Mutating a minibinder against a Peptidase M15A protein

The target is a Peptidase M15A C-terminal domain-containing protein from Thermodesulfobacteriota.

Target sequence, possibly a single domain: MSGRQITKHFNEDELRCQCGCGRMEFSDKAVRFLEALRGRYGRAIRINSGYRCPEHNDSVSSTGPNGPHTVTANQNITVDIQISGEAVAKLLYHAINLGFTGIGVKQKGNHAGRFIHLDMIMPAGRHPRPRVWSY

Starting binder: GFEDFVEVIKEFSKGLSPEEVADKLYNLAKPHEKELEKVADYLLEKAMKEDDDELMIQLAVIAAYVKQVAEGKISKEEFKEKTYEFFKSVKENR

Co-folded model of the target and the binder:
Amino acid sequence: MSGRQITKHFNEDELRCQCGCGRMEFSDKAVRFLEALRGRYGRAIRINSGYRCPEHNDSVSSTGPNGPHTVTANQNITVDIQISGEAVAKLLYHAINLGFTGIGVKQKGNHAGRFIHLDMIMPAGRHPRPRVWSY
Amino acid sequence: GFEDFVEVIKEFSKGLSPEEVADKLYNLAKPHEKELEKVADYLLEKAMKEDDDELMIQLAVIAAYVKQVAEGKISKEEFKEKTYEFFKSVKENR
Repeated sequence: MSGRQITKHFNEDELRCQCGCGRMEFSDKAVRFLEALRGRYGRAIRINSGYRCPEHNDSVSSTGPNGPHTVTANQNITVDIQISGEAVAKLLYHAINLGFTGIGVKQKGNHAGRFIHLDMIMPAGRHPRPRVWSY
Repeated sequence: GFEDFVEVIKEFSKGLSPEEVADKLYNLAKPHEKELEKVADYLLEKAMKEDDDELMIQLAVIAAYVKQVAEGKISKEEFKEKTYEFFKSVKENR
């Protein structure tokens, strides 16, 4: 069955782990925060990566099998958003105001490879928040 | 004026500590209390025009925290704490 439309603009399919396992474990409430971000931002949001199962995250990221894209606790949602230029400031402003706490920045190099990582992970020992980093 | 917020944020890049930046931003927010929404708009506009990615991010983040104060979602003291933690994070990840 095709992925469920969770909110007006976000379907389960665009948030699934990309390894082929089919898992998407962010809650509907978490996805509603992403919808609110889209509403405040005012333009379409292109998701490069959403939920990742632990095995997949370990294979594609140095954050290992417990990295931010695997975290579903406390209504977390983690996304890498394809975005560059002045729009980044607007996206970050609204994300922070909606409660996003983790910010990863890839804004150098090839334009098509530029993205912003956003997550809503609450402060914990494994994932210190608020936190900003660069790739 | 509103430009003082931008200048304090720029001082972080020139070596001002996270604690000193947070303290200065707190002291700027106090006399501007009734216009903090305009301060947030100003900082966001500056962030959108900023060519330096690190400064752009810092301006956008502080704009968001100022907006939260303006809306009553956090106190000025919480604003000071959030700005301290943010700049501490920036410094620790360099």

Every gain, loss and neutral result below, like every structure, was estimated by computation rather than measured.

Round 1 combined I57V, S89L and V90I in the binder. Ile57 lay against target Leu92 and Val105, Ser89 hydrogen-bonded to the backbone of target Val132, and Val90 grazed that valine. The variant was predicted to bind worse than the start. Val57 kept both contacts, but Leu89 rested on target Pro130, and binder Asn93 lost its hydrogen bond to target Arg131. Leucine has no hydroxyl to replace serine's, so lost polar contacts were a likely cost.

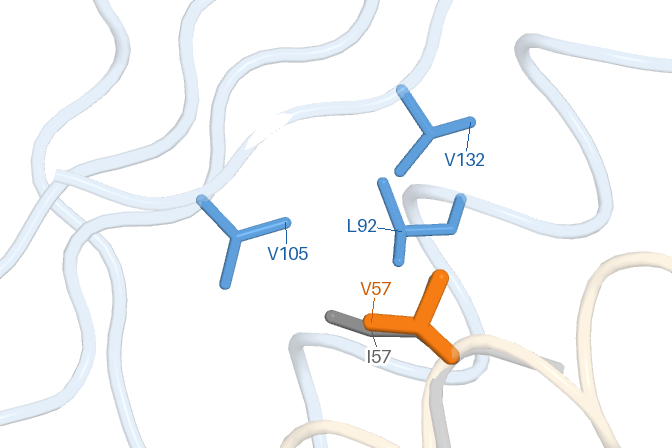
I57V, with the old side chain gray, the new one orange, and target Leu92, Val105 and Val132 blue. Here and below, any dashes link polar atoms that lie close in one sampled model; the text counts only contacts that most of the models share.

Round 2 tried D53N, A64D and Q68M. Asp53 brushed target Gln107, Ala64 sat against target Tyr93 and Ile96, and Gln68 hydrogen-bonded to target Asn97 and the Ile96 backbone. This design greatly underperformed the start in silico. It had no reliable pose, but burying a carboxylate and removing a hydrogen-bonding amide are both plausible penalties.

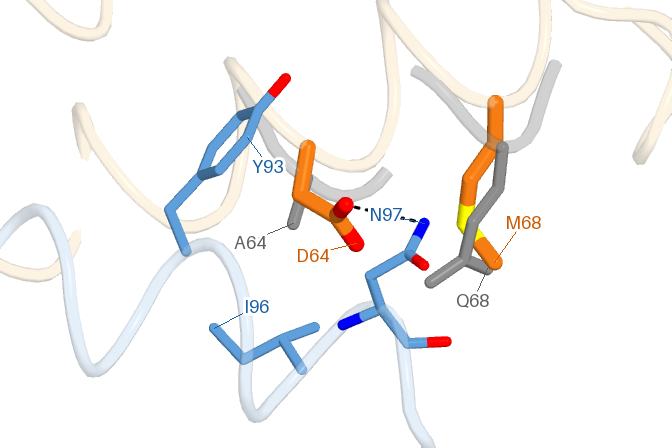
A64D and Q68M with target Tyr93, Ile96 and Asn97.

Round 3 paired M48L with A60I. Met48 skimmed target Glu86 and Ala89, and Ala60 rested on the latter. Binding became far less likely, by the model. Leu48 met target Ala89 and Ile60 additionally reached target Leu92 and Tyr93, but binder Leu44 and Met56 lost some packing. The branched isoleucine may have propped the helices apart.

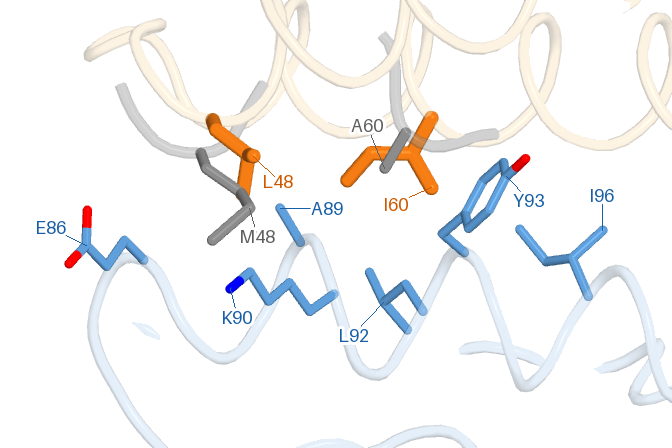
A60I and M48L with target Glu86, Ala89, Leu92 and Tyr93.

Round 4 introduced L44A, M48Y and F86Y. Leu44 covered target Ala89 and Tyr93, Met48 lay near target Glu86, and Phe86 touched target Val132. The set was predicted to be very harmful. Tyr48 reached target Ala89 and Lys90, but Ala44 retained only target Tyr93, and binder Gln68 and Asn93 lost hydrogen bonds. The new packing apparently could not compensate.

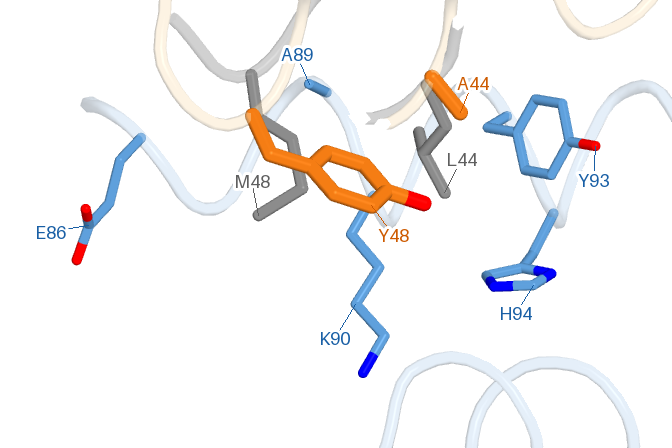
M48Y and L44A beside target Ala89, Lys90 and Tyr93.

Round 5 tested E20Q, A40S and E85L. Glu20 had no lasting target contact, Ala40 just reached target Tyr93, and Glu85 leaned on target Pro130. The variant outperformed the start in silico, and all three mutations were carried forward. Ser40 hydrogen-bonded to the tyrosine, while Leu85 offered the proline ring a nonpolar partner, probably a better match than a carboxylate. Gln20 stayed off the interface. No mutation could be credited individually.

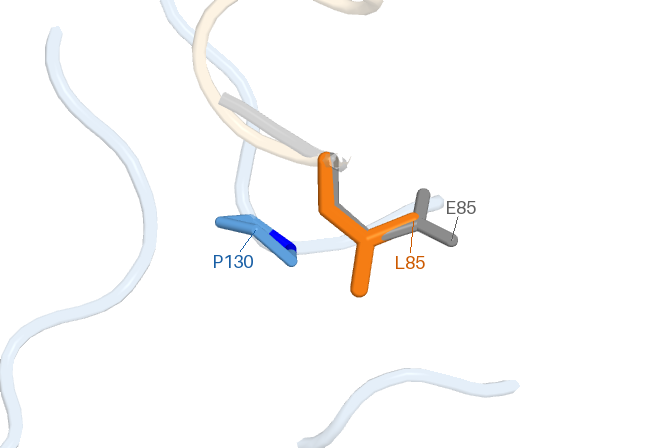
E85L next to target Pro130.

Round 6 made M48W and Q68S. Met48 now lay against target Glu86, and Gln68 hydrogen-bonded to target Asn97. Predicted binding was much worse than for the best design so far. Trp48 contacted target Lys90 instead, and Ser68 hardly reached the asparagine. Serine was probably too short to stand in for glutamine, though the bulky tryptophan may also have contributed.

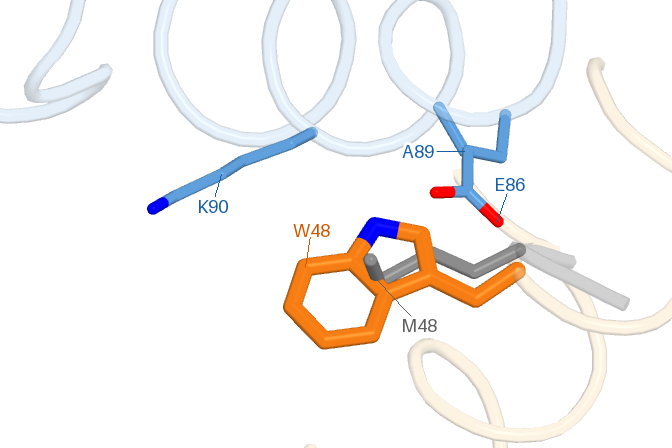
M48W with target Glu86, Ala89 and Lys90.

Round 7 put A64I, Y65K and K67I into binder helix 4, where the original residues together covered target Tyr93 and Ile96. The model rated binding far less likely and gave no dependable pose. Isoleucine may have been too large for the alanine's space, while Lys65 would bring charge toward a hydrophobic surface.

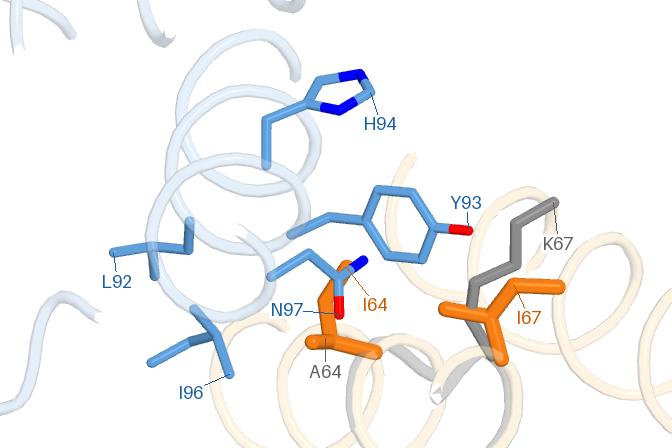
A64I and K67I laid onto the earlier design's pose, near target Tyr93, Ile96 and Asn97.

Round 8 brought together L44A, D53E and F86R. Leu44 spanned target Ala89 and Tyr93, Asp53 grazed target Gln107, and Phe86 lay on target Val132. The combination underperformed by a wide margin in silico. Glu53 hydrogen-bonded to target Ser134 and the Gln107 backbone, and Arg86 to the target's Val132 backbone. However, Ala44 nearly lost contact, and binder Ile57, Ala60 and Leu85 gave up packing. New hydrogen bonds, which must compete with water, seemingly did not repay the hydrophobic losses.

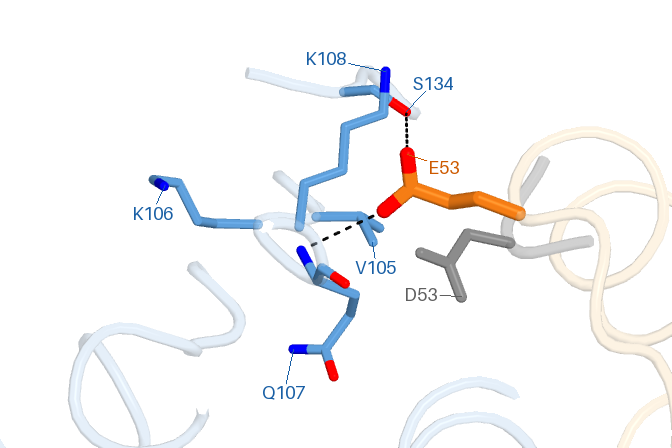
D53E among target Val105, Gln107, Lys108 and Ser134.

Round 9 coupled I57V with T83A. Ile57 touched target Leu92 and Val105, while Thr83 had no consistent target partner. The pair was predicted to be helpful and became part of the best design so far. Val57 kept the same partners and Ala83 had none, so the contacts do not explain the gain. Alanine may have favored the binder's helix. The result also suggests that I57V was not the main problem in round 1.

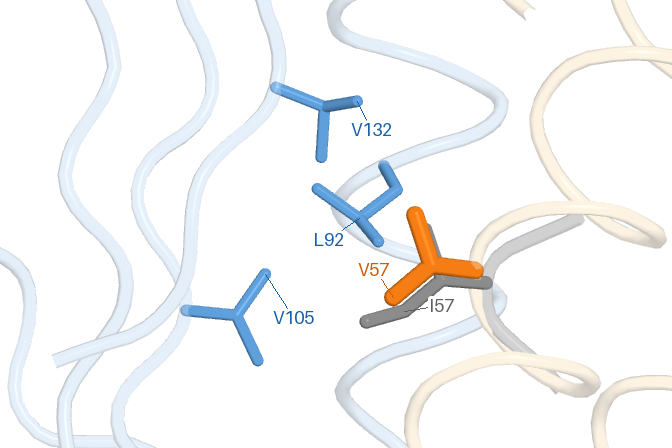
I57V with target Leu92, Val105 and Val132.

Round 10 tried A64Y, V90S and N93A. Ala64 faced target Tyr93 and Ile96, and Val90 touched target Val132. Asn93 hydrogen-bonded to target Arg131 and the Val132 backbone, and rested on target Trp133. The variant was predicted to bind far worse, with no trustworthy pose. Crowding by Tyr64 and removal of the asparagine's amide were both possible causes.

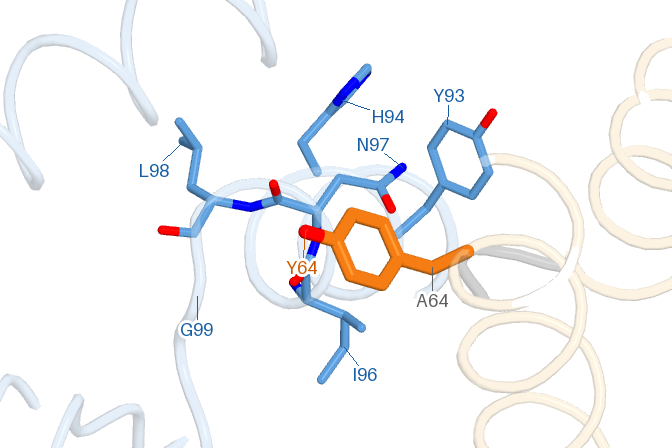
A64Y placed on the earlier design's pose, beside target Tyr93, Ile96 and Asn97.

Round 11 combined S40K, Y65D and S89M. Ser40 hydrogen-bonded to target Tyr93, Tyr65 covered target Ile96, and Ser89 touched target Arg131 while bonding to the Val132 backbone. Together these were very harmful in the prediction. Lys40 and Met89 still touched their partners but made no hydrogen bonds to them, and Asp65 lost contact. Each mutation thus removed an interaction that may have mattered.

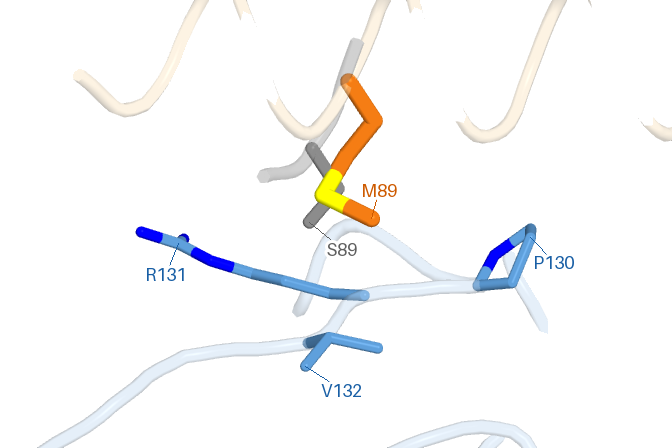
S89M alongside target Pro130, Arg131 and Val132.

Round 12 tested L44I and V90F. Leu44 contacted target Ala89 and Tyr93, and Val90 contacted target Val132. The variant underperformed the best design so far in silico. Both replacements kept those partners, but binder Met48 left target Glu86, and a salt bridge between binder Asp53 and target Lys108 disappeared. Altered side-chain shapes may have shifted the binder's seating.

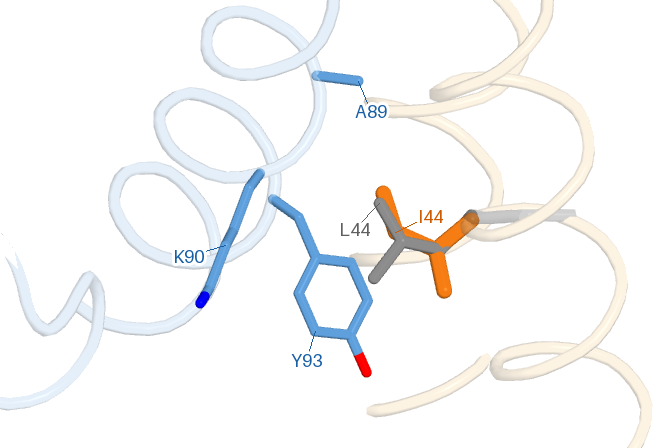
L44I with target Ala89, Lys90 and Tyr93.

Round 13 made A60E and Q68M. Ala60 sat on target Ala89, and Gln68 bonded to target Asn97 and the Ile96 backbone. By the model, this design was much less likely to bind, and its placement was uncertain. As in round 2, an acid at a snug alanine site came with loss of the glutamine, so their effects could not be separated.

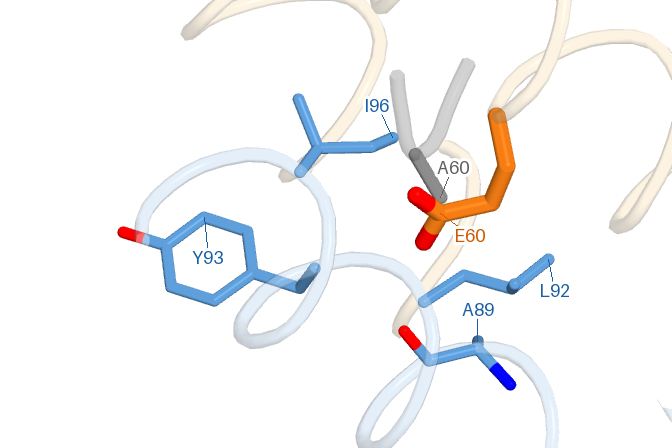
A60E with target Ala89, Leu92, Tyr93 and Ile96.

Round 14 introduced A64I, Y65F and V90I. Ala64 touched target Tyr93 and shared target Ile96 with binder Tyr65, while Val90 met target Val132. Predicted binding fell sharply, and no convincing pose emerged. Y65F and V90I are chemically modest, which makes added bulk at position 64 the leading suspect.

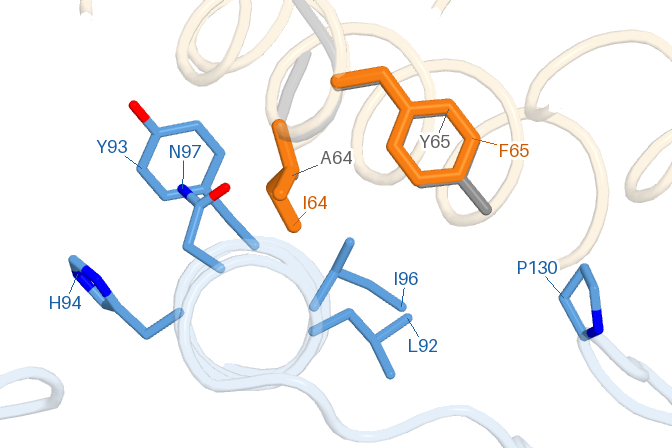
A64I and Y65F overlaid on the earlier design's pose, with target Tyr93, Ile96 and Pro130.

Round 15 applied A63Y, S89E and N93W. Ala63 lay against target Tyr93, while Ser89 and Asn93 both engaged target Arg131 and the Val132 backbone. The design underperformed heavily in silico. Without a reliable pose the cause is uncertain, but larger residues could have disrupted the close hydrogen bonding along the target strand.

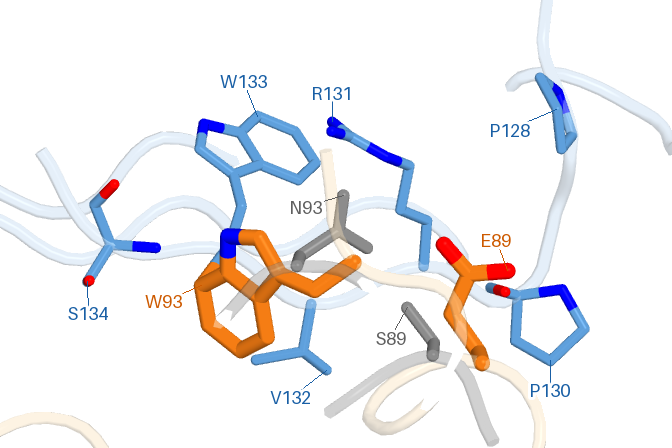
N93W and S89E on the earlier design's pose, near target Arg131, Val132 and Trp133.

Round 16 paired A64V with F86Y. Ala64 nestled against target Tyr93 and Ile96, and Phe86 against target Val132. This variant was expected to bind much worse. Val64 additionally reached target Asn97, but Tyr86 kept only a glancing contact, and the binder lost its Ser40 hydrogen bond and Asp53 salt bridge. Even valine may be too large at 64, although F86Y also appeared in the unfavorable round 4.

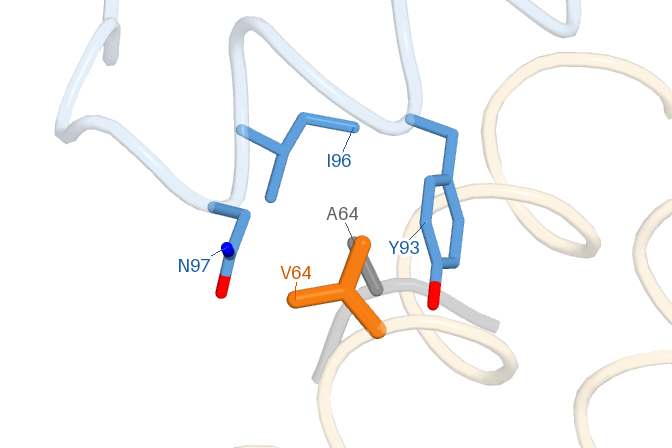
A64V with target Tyr93, Ile96 and Asn97.

Round 17 tried S40A and F86H. Ser40 hydrogen-bonded to target Tyr93, and Phe86 touched target Val132. The pair was predicted to be essentially harmless, but offered no clear gain and was not kept. Both new residues only brushed their partners. Neither original contact therefore seems essential, which weakens the case for Ser40 as the source of round 5's gain.

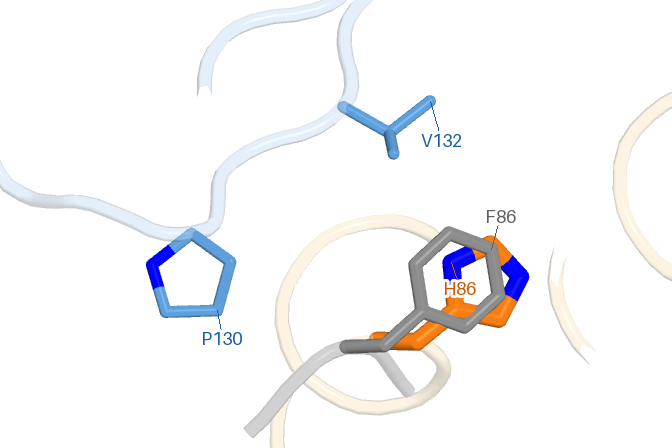
F86H near target Pro130 and Val132.

Round 18 tested V57F and Y65L. Val57 lay against target Leu92 and Val105, and Tyr65 against target Ile96. The model judged binding far less likely. Phe57 exchanged target Leu92 for Val132, Leu65 scarcely reached target Ile96, and binder Asp53 lost its salt bridge. The ring was perhaps too big for one site, and the leucine too short for the other.

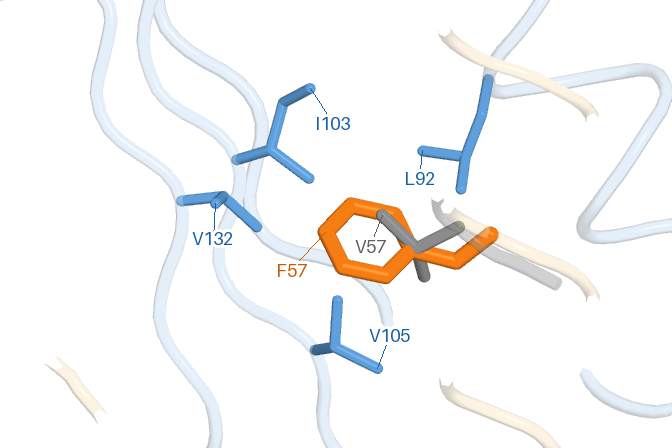
V57F among target Leu92, Ile103, Val105 and Val132.

Round 19 combined M56Q, S89G and V90I. Met56 covered target Val88 and Ala89, Ser89 bonded to the backbone of target Val132, and Val90 rested on that valine. The variant was predicted to bind worse. Gln56 kept its packing and added a hydrogen bond to the backbone of target Gly85, but Gly89 and Ile90 made only faint contact. Glycine removed the serine's hydrogen bond and may also have loosened the helix.

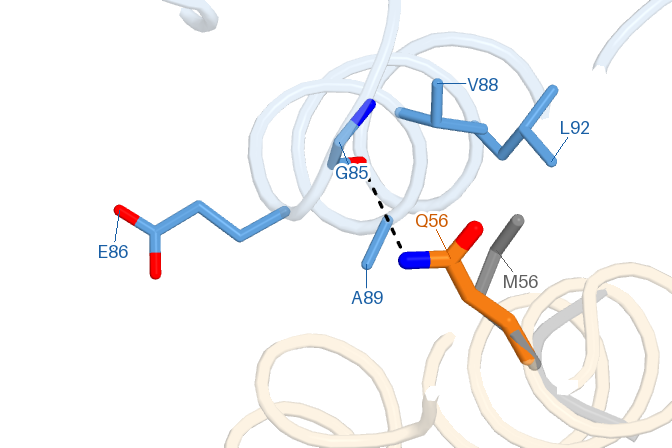
M56Q with target Gly85, Val88 and Ala89.

The best design overall came from round 9 and carried E20Q, A40S, I57V, T83A and E85L. It far outperformed the start in silico, with a confidently predicted interface.

Final binder: GFEDFVEVIKEFSKGLSPEQVADKLYNLAKPHEKELEKVSDYLLEKAMKEDDDELMVQLAVIAAYVKQVAEGKISKEEFKEKAYLFFKSVKENR

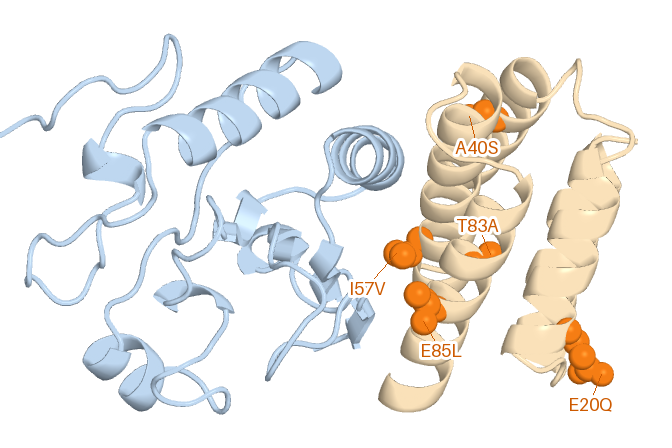
The final complex, with the target pale blue, the binder pale orange and the side chains that differ from the start as orange spheres.

The predictions favor a binder whose helix 4 lies close against the target helix bearing Ala89, Leu92, Tyr93 and Ile96. That suggests keeping alanine at binder positions 60 and 64, since every larger or charged replacement came with a large predicted loss, though always alongside other mutations. Around them, the favored binder has leucine at 44, methionine at 48 and 56, valine or isoleucine at 57, and tyrosine at 65.

The favored polar contacts run from binder Gln68 to target Asn97 and the Ile96 backbone, from binder Ser89 and Asn93 to the target's Val132 backbone, and from binder Asp53 to target Lys108. A nonpolar side chain at binder position 85 appears to suit target Pro130, while positions 40 and 86 tolerated alanine and histidine together. The predictions argue against crowding the alanine sites, replacing the hydrogen-bonding residues at 68, 89 and 93, or adding contacts at the expense of existing hydrophobic packing.